Q: A lone tryptophan marks this site, among tyrosines, arginines and a glycine-rich loop. The target is a DUF72 domain-containing protein from Candidatus Marsarchaeota.

Target sequence: MNVLVGCCGQGGLRVSDYRSKFRAMEVQYTFYRLPRSGTPSKWVEAFGDGFTFTMKAYQGLTHPFTSPTWRRYRHPEGDPERYGGLKPTEENYALWEKVLEISRKLGSPFIVVQLPPSFARNTENVGNLVAFFGSVERPVKIGVELRNPSWFEYQDEVANLFYKLDLVDVFDPFRREPLLNTDVAYLRLHGRGKGYTYDYSDSELELLRKKVEELDPKTCYVFFNNTAMAKNAQRFQQLLLST

Starting minibinder, with 94 residues: MKKFTKEDLEEMLEFFRKNVANPGDFHMANVAIARMAEILQKKTGKSKEEIEELADKLFALKLEQHDKEEDGVPFSTEAVIEEQRELIKEFLKQ

The predicted pose of the binder on its target:
């Protein structure tokens, strides 16, 4: 089992400090903005050989323009209804091609597609998942993180959908079990408090270690996204070595 | 009634300086500014709307720093902090 531990972003660390502590990161920048064409290569150069980037897909694909995540960022031009929700539109397909170009430049083995809480399980949204991922190129592993509880009321049905579409269930192991087991597991730790403000205890990190061992994938990504993420990720790596 | 102090201002800005070292770390910048907004709401009589407008201005400085860095134009973290300080001071006078 290969376990890659890091943060959602740099955890407030400088590049030199981050790369001295971790060998993986989930890029958050790419969710908020599409970078300039040369920027991903600069990140690869700065973090150096042997460093693994995963990336969060651009919010234009997933989040309606009314989402709070757009508040401080420009959204794409054109008809707002053509964007978000993984709608199978020419606009979203064009955004996906840009995401794939960034992924290629990063050498990223994994793209996370996070849907907003408003993305409930209904005929339209199930149809969007099927049509979108059935139509696009997927040269690397794709994970989907669902946030609306309705997806988990019919777990066997949703698990079969993920299996047929070859999608990884991206989940927080403290909030639920995965929909299905896959050779690549992808865990995001969002904290257990309000608004990601949280500092995991040693006993919680030991429980996380046991959960990762029980999953037993070929590769497991573990990215912390809480306020104490750099501290907690570093401590978790220490626990993995001492077992 | 707890009042917002000079010590509160410096503590807020120091948290930002220590935790948002990379101009492109937008995620951590949002976290730091949300913390500033919470402190201001707790210790001032300002409305949520006024504080959110300030938060947007504070974040915009970090975006400007990032965009300038991409263009090879200097805009140091210390300069960002000084402009943030002046924005918060001006906000408190209103």
């Amino acid at each position: 089992m290969n376990v890659l531990v890091g943060c959602c972003g740099q955890g407030g660390l400088r590049v030199s400090d981050y790369r001295s502590k971790f060998r993986a990161m989930e890029v958050q920048y790419t969710f908020y903005r599409l970078p300039r064409s040369g920027t991903p290569s600069k990140w690869v150069e700065a973090f150096g050989d042997g460093f693994t980037f995963t990336m969060k897909a651009y919010q234009g694909l997933t989040h309606p323009f009314t989402s709070p995540t757009w508040r401080r960022y420009r959204h794409p031009e054109g008809d707002p209804e053509r964007y978000g929700g993984l709608k199978p539109t020419e606009e979203n397909y064009a955004l996906w091609e840009k995401v794939l170009e960034i992924s290629r430049k990063l050498g990223s083995p994994f793209i996370v597609v996070q849907l907003p809480p408003s993305f409930a399980r209904n005929t339209e949204n199930v149809g969007n998942l099927v049509a979108f991922f059935g139509s696009v190129e997927r040269p690397v592993k794709i994970g989907v993180e669902l946030r609306n509880p309705s997806w988990f009321e019919y777990q066997d049905e949703v698990a079969n959908l993920f299996y047929k579409l070859d999608l990884v269930d991206v989940f927080d192991p403290f909030r639920r079990e995965p929909l299905l087991n896959t050779d690549v597991a992808y865990l995001r730790l969002h904290g257990r408090g309000k608004g990601y403000t949280y500092d995991y205890s040693d006993s919680e990190l030991e429980l996380l270690r046991k959960k990762v061992e029980e999953l037993d994938p070929k590769t497991c990504y573990v990215f912390f996204n809480n306020t104490a993420m750099a501290k907690n990720a570093q401590r978790f790596q220490q626990l993995l070595l001492s077992t | 009634m707890k009042k917002f102090t000079k010590e509160d201002l410096e503590e807020m800005l120091e948290f930002f300086r220590k935790n948002v070292a990379n101009p492109g770390d937008f995620h951590m910048a949002n976290v730091a500014i949300a913390r500033m907004a919470e402190i201001l709401q707790k210790k001032t009589g300002k409305s949520k709307e006024e504080i959110e407008e300030l938060a947007d201005k504070l974040f915009a400085l970090k975006l400007e720093q990032h965009d300038k860095e991409e263009d090879g134009v200097p805009f140091s973290t210390e300069a960002v902090i000084e402009e943030q300080r002046e924005l918060i001071k001006e906000f408190l006078k209103q």

What is the evidence on binding?

A: Every structure and outcome here is computed, and nothing is measured. Each mutant is built on the running best and compared with it.

Q: Is complex formation predicted to be favoured or disfavoured by N22G+E69W+T77V?

A: Favoured, and this becomes the running best. In the binder's third helix, E69 has no steady contact, whereas W69 lies against target T39, K42 and W43, with a backbone hydrogen bond to K42. Loop residue G22 gives up asparagine's hydrogen bond to target Q10, but binder D25 gains one to that residue's backbone. V77 stays off the interface. The broad indole plausibly helps, though no substitution is isolated.

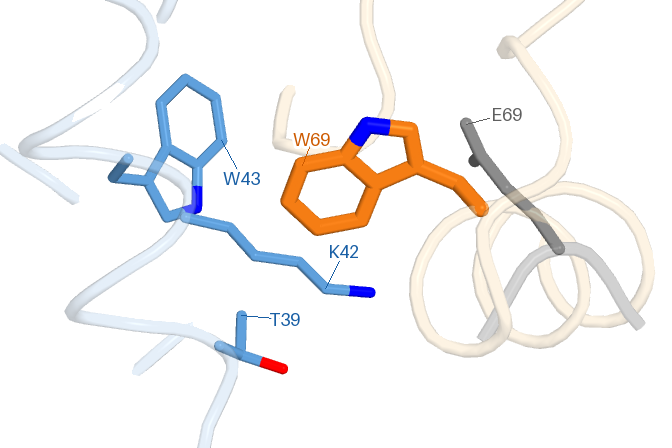
E69W beside target T39, K42 and W43, with the old side chain gray, the new one orange and target residues blue. In every panel, a dashed line is a polar contact in that particular model; the text goes by what most predictions agree on, which may be fewer bonds.

Q: Does D25K+F59Y improve the predicted affinity?

A: No, it drops sharply, and no reliable complex emerges. Binder D25 loses the carboxylate suited to the backbone near target Q10, and F59, which rests on target R72 and Y73, acquires a hydroxyl. Either could be responsible.

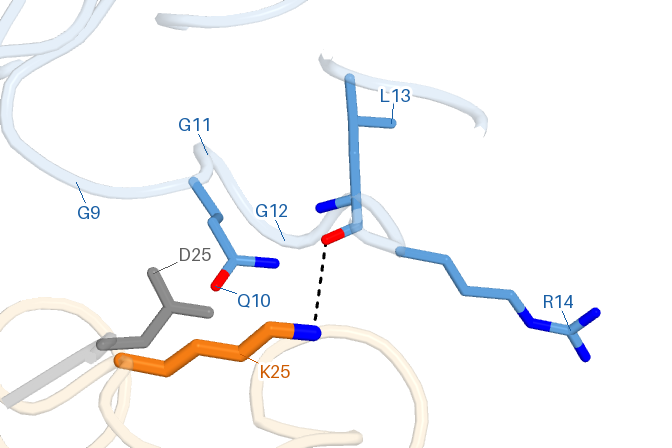
D25K with the target loop from G9 to R14.

Q: Is the N19K+F26R variant expected to enhance binding?

A: No, it reduces modelled binding. F26, in the binder's second helix, nestles among target Y29, Y32, R33 and Y73, while R26 keeps only Y32. A flexible cation probably suits this aromatic patch poorly. N19 only grazes the target, and K19 has no steady contact.

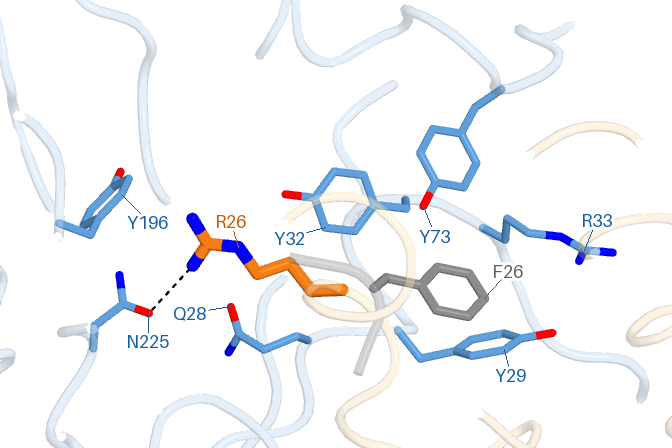
F26R among target Y29, Y32, R33 and Y73.

Q: Is D67E+W69H+E70S predicted to strengthen or weaken binding?

A: To weaken it greatly, leaving no dependable placement. In the running best, D67 pairs with target R33, E70 pairs with R33 and R36, and W69 covers the W43 patch. Lengthening one acid, removing another and shrinking the ring may together unsettle this helix.

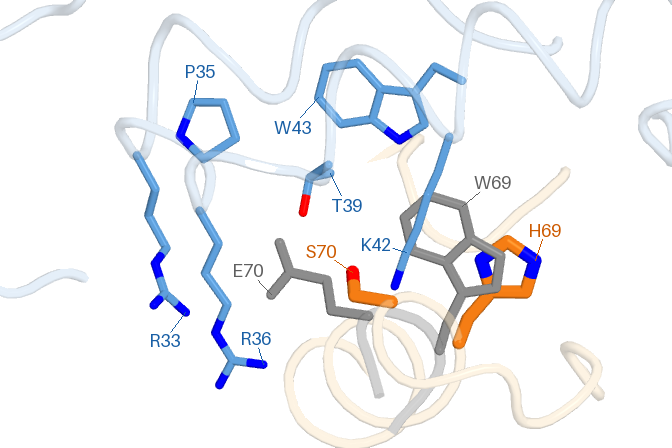
E70S and W69H near target R33, R36, T39, K42 and W43.

Q: Do the predictions favour or disfavour complex formation with A21T+H27T+E82K?

A: They disfavour it. Replacing the binder's loop alanine, T21 adds hydrogen bonds to the target backbone from G12 to R14, but D25 loses its bond to Q10. T27 touches target M229, giving up histidine's hydrogen bond to Y32 and contact with Y196. K82 makes no steady contact. The lost bonds may outweigh the new ones.

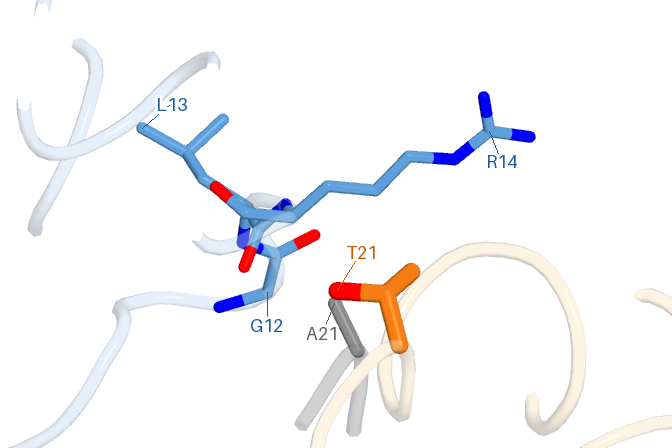
A21T beside target G12, L13 and R14.

Q: Does computed affinity improve with F26W+W69D?

A: No, it drops. W26 reaches the same target residues as F26, so the larger ring finds no new partner. D69 forms a salt bridge with target K42 but abandons T39 and W43, and binder E70 loses its bridge to R33. The new charge pair may be a poor trade for aromatic packing.

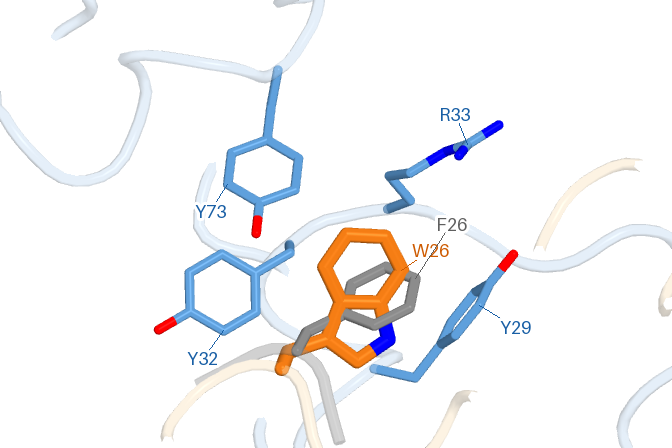
F26W with target Y29, Y32, R33 and Y73.

Q: Does E70Q+G72E enhance binding in the model?

A: No, it reduces it. Q70 still lies against target R36 and hydrogen-bonds to T39, but the neutral amide loses the salt bridges to R33 and R36. Binder loop position 72 only brushes target K42 before and after, so the missing charge is the likelier cause.

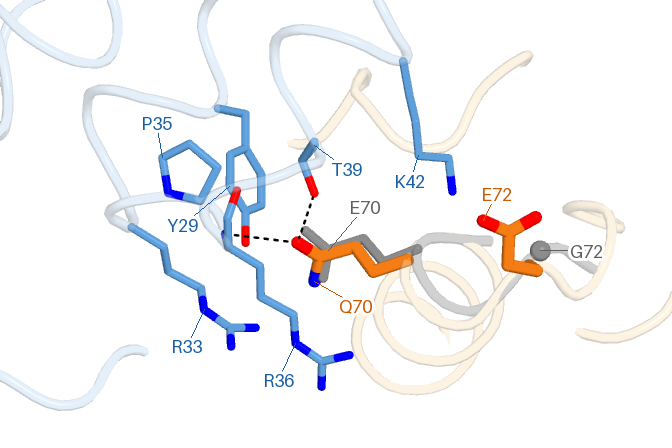
E70Q and G72E near target R33, R36, T39 and K42.

Q: Should E70F+E78Q strengthen or weaken predicted binding?

A: Weaken it severely, with no convincing complex. Both substitutions remove an acid paired with arginine: E70 with target R33 and R36, and E78, in the fourth helix, with target R14. Phenylalanine can replace neither the charge nor the hydrogen bonds of E70.

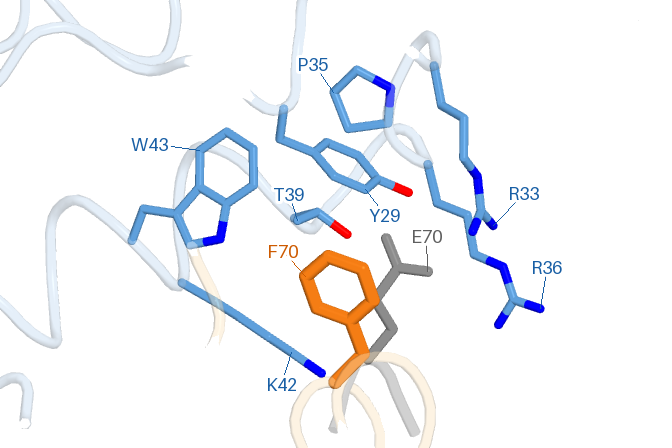
E70F near target R33, R36 and T39.

Q: Is the modelled complex favoured or disfavoured by H27N+E86G?

A: Strongly favoured, making this the running best. H27 hydrogen-bonds to target Y32 and leans on Y196. N27 leaves Y196 but bonds to Q28, Y32 and N225, and binder N30 also gains a bond to Y32. A compact amide, both donor and acceptor, seems to suit this polar spot. Position 86 has no steady contact either way, though an indirect contribution remains possible.

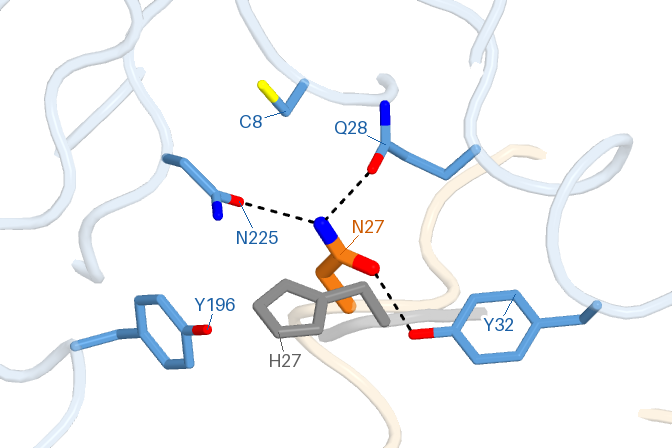
H27N among target Q28, Y32, Y196 and N225.

Q: Does F4L+R35Y improve the expected affinity?

A: No, it holds about steady, and neither substitution is kept. Unlike R35, Y35 in the second helix reaches target Y196, while position 4 stays off the interface. Small gains elsewhere may be offset by losing the bridge from binder E78 to target R14.

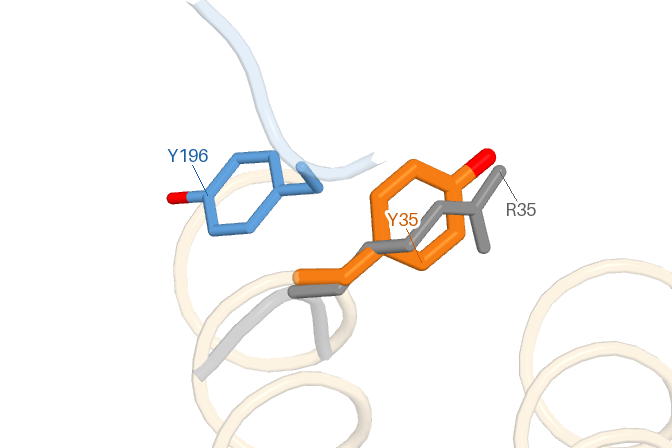
R35Y beside target Y196.

Q: Is binding predicted to be enhanced in the G24T+D25T variant?

A: No, it is greatly reduced, and the binder has no reliable position. In the running best, G24 makes a backbone hydrogen bond to target Q10, and D25 bonds to the backbone of Q10, G11 and G12. Branched threonines may distort this binder loop, and they remove its carboxylate.

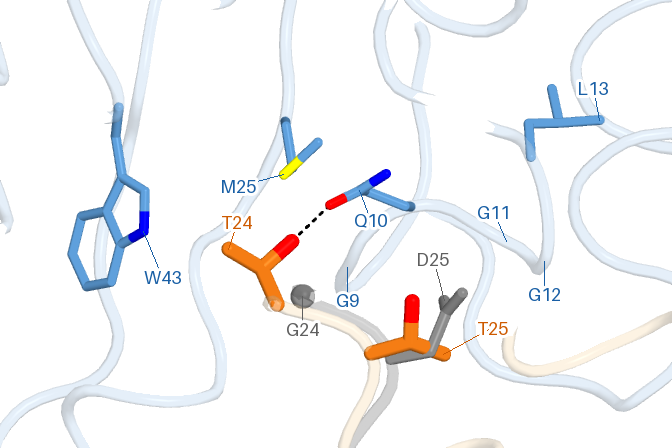
D25T and G24T by the target loop from G9 to L13.

Q: Is D25H+W69S predicted to strengthen or weaken binding?

A: To weaken it greatly, again without a trustworthy complex. Histidine probably cannot copy D25's hold on the target's glycine-rich loop, and serine offers little of W69's surface to target K42 and W43. Their effects cannot be separated.

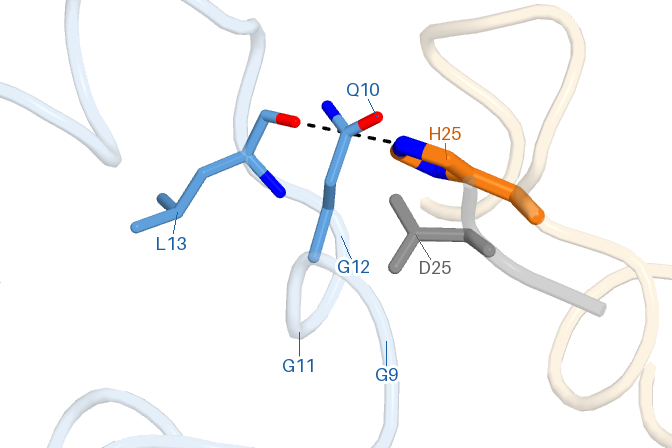
D25H with target Q10, G11 and G12.

Q: Does L63Q+G86E+L87K favour or disfavour the predicted complex?

A: It disfavours it. L63, in the third helix, sits against target Y73, whereas polar Q63 only skims Y73 and R33. Lost hydrophobic contact is a plausible cause. Positions 86 and 87 make no steady target contact, but could affect the binder's own fold.

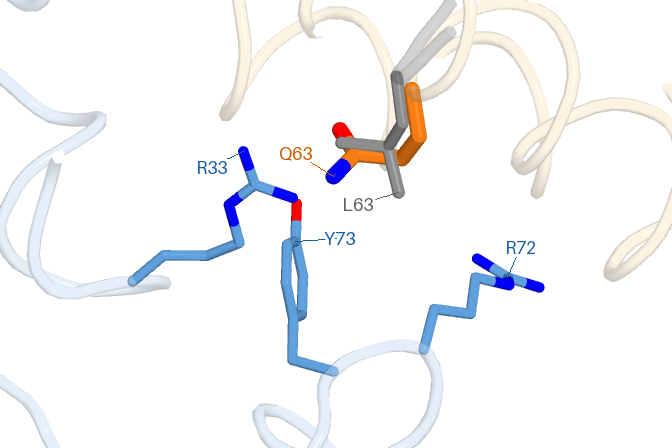
L63Q near target R33, R72 and Y73.

Q: Does modelled affinity improve with K62F+H66F?

A: Yes, it improves, and this becomes the running best. In the third helix, H66 touches target Y29, while F66 spans Y29 and R33. Binder F26 regains R33, and P23 meets target W43. A nonpolar ring may fit better between tyrosine and arginine, although F62, with no steady contact, could help indirectly.

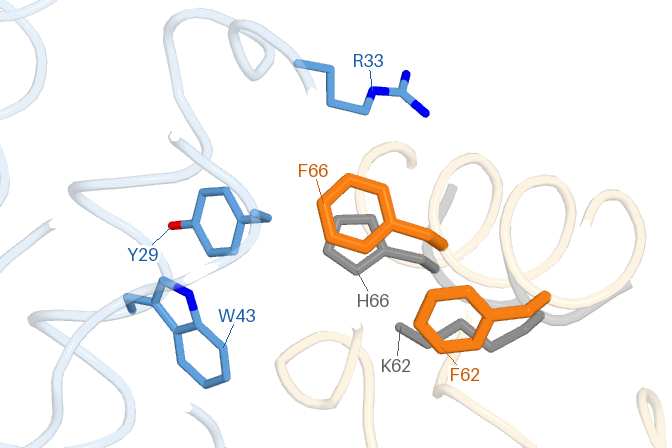
H66F and K62F near target Y29, R33 and W43.

Q: Does the A21E+D25S variant enhance predicted binding?

A: No, it reduces it. E21 gains a salt bridge to target R14, but loses alanine's contact with L13 and approaches the like charge of target D17. S25 bonds only to G12, releasing Q10 and G11. Repulsion and a looser hold on the loop could both contribute.

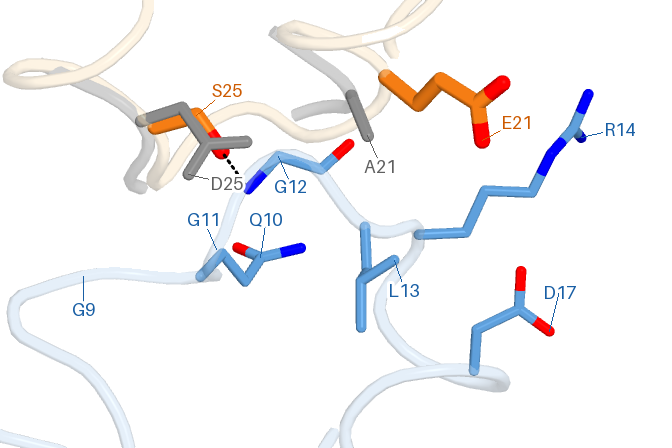
D25S and A21E near target Q10, G11, G12, R14 and D17.

Q: Which design comes out best overall?

A: The one carrying N22G+H27N+K62F+H66F+E69W+T77V+E86G. It is predicted to bind far better than the start, with a confidently modelled interface.

Final sequence: MKKFTKEDLEEMLEFFRKNVAGPGDFNMANVAIARMAEILQKKTGKSKEEIEELADKLFALFLEQFDKWEDGVPFSVEAVIEEQRGLIKEFLKQ

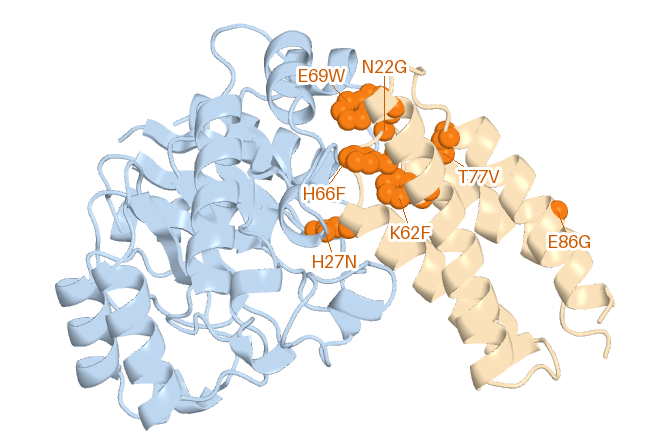
The final complex, with the target pale blue, the binder pale orange and side chains that differ from the start as orange spheres.

Q: What does this target want from a binder?

A: The predictions favour aspartate at binder position 25 against the backbone of target Q10 to G12, with small residues at 21 and 24, and asparagine at 27 among target Q28, Y32 and N225. They favour phenylalanine at 26, 59 and 66 and leucine at 63 against the target's tyrosines and arginines, and tryptophan at 69 by T39 and K42. Acids at 56, 67, 70 and 71 complement target R71, R72, R33 and R36.

They argue against replacing binder D25, neutralising E70, shrinking W69, or putting arginine or tryptophan at 26. Since every mutant combines substitutions, each single-position preference remains an inference.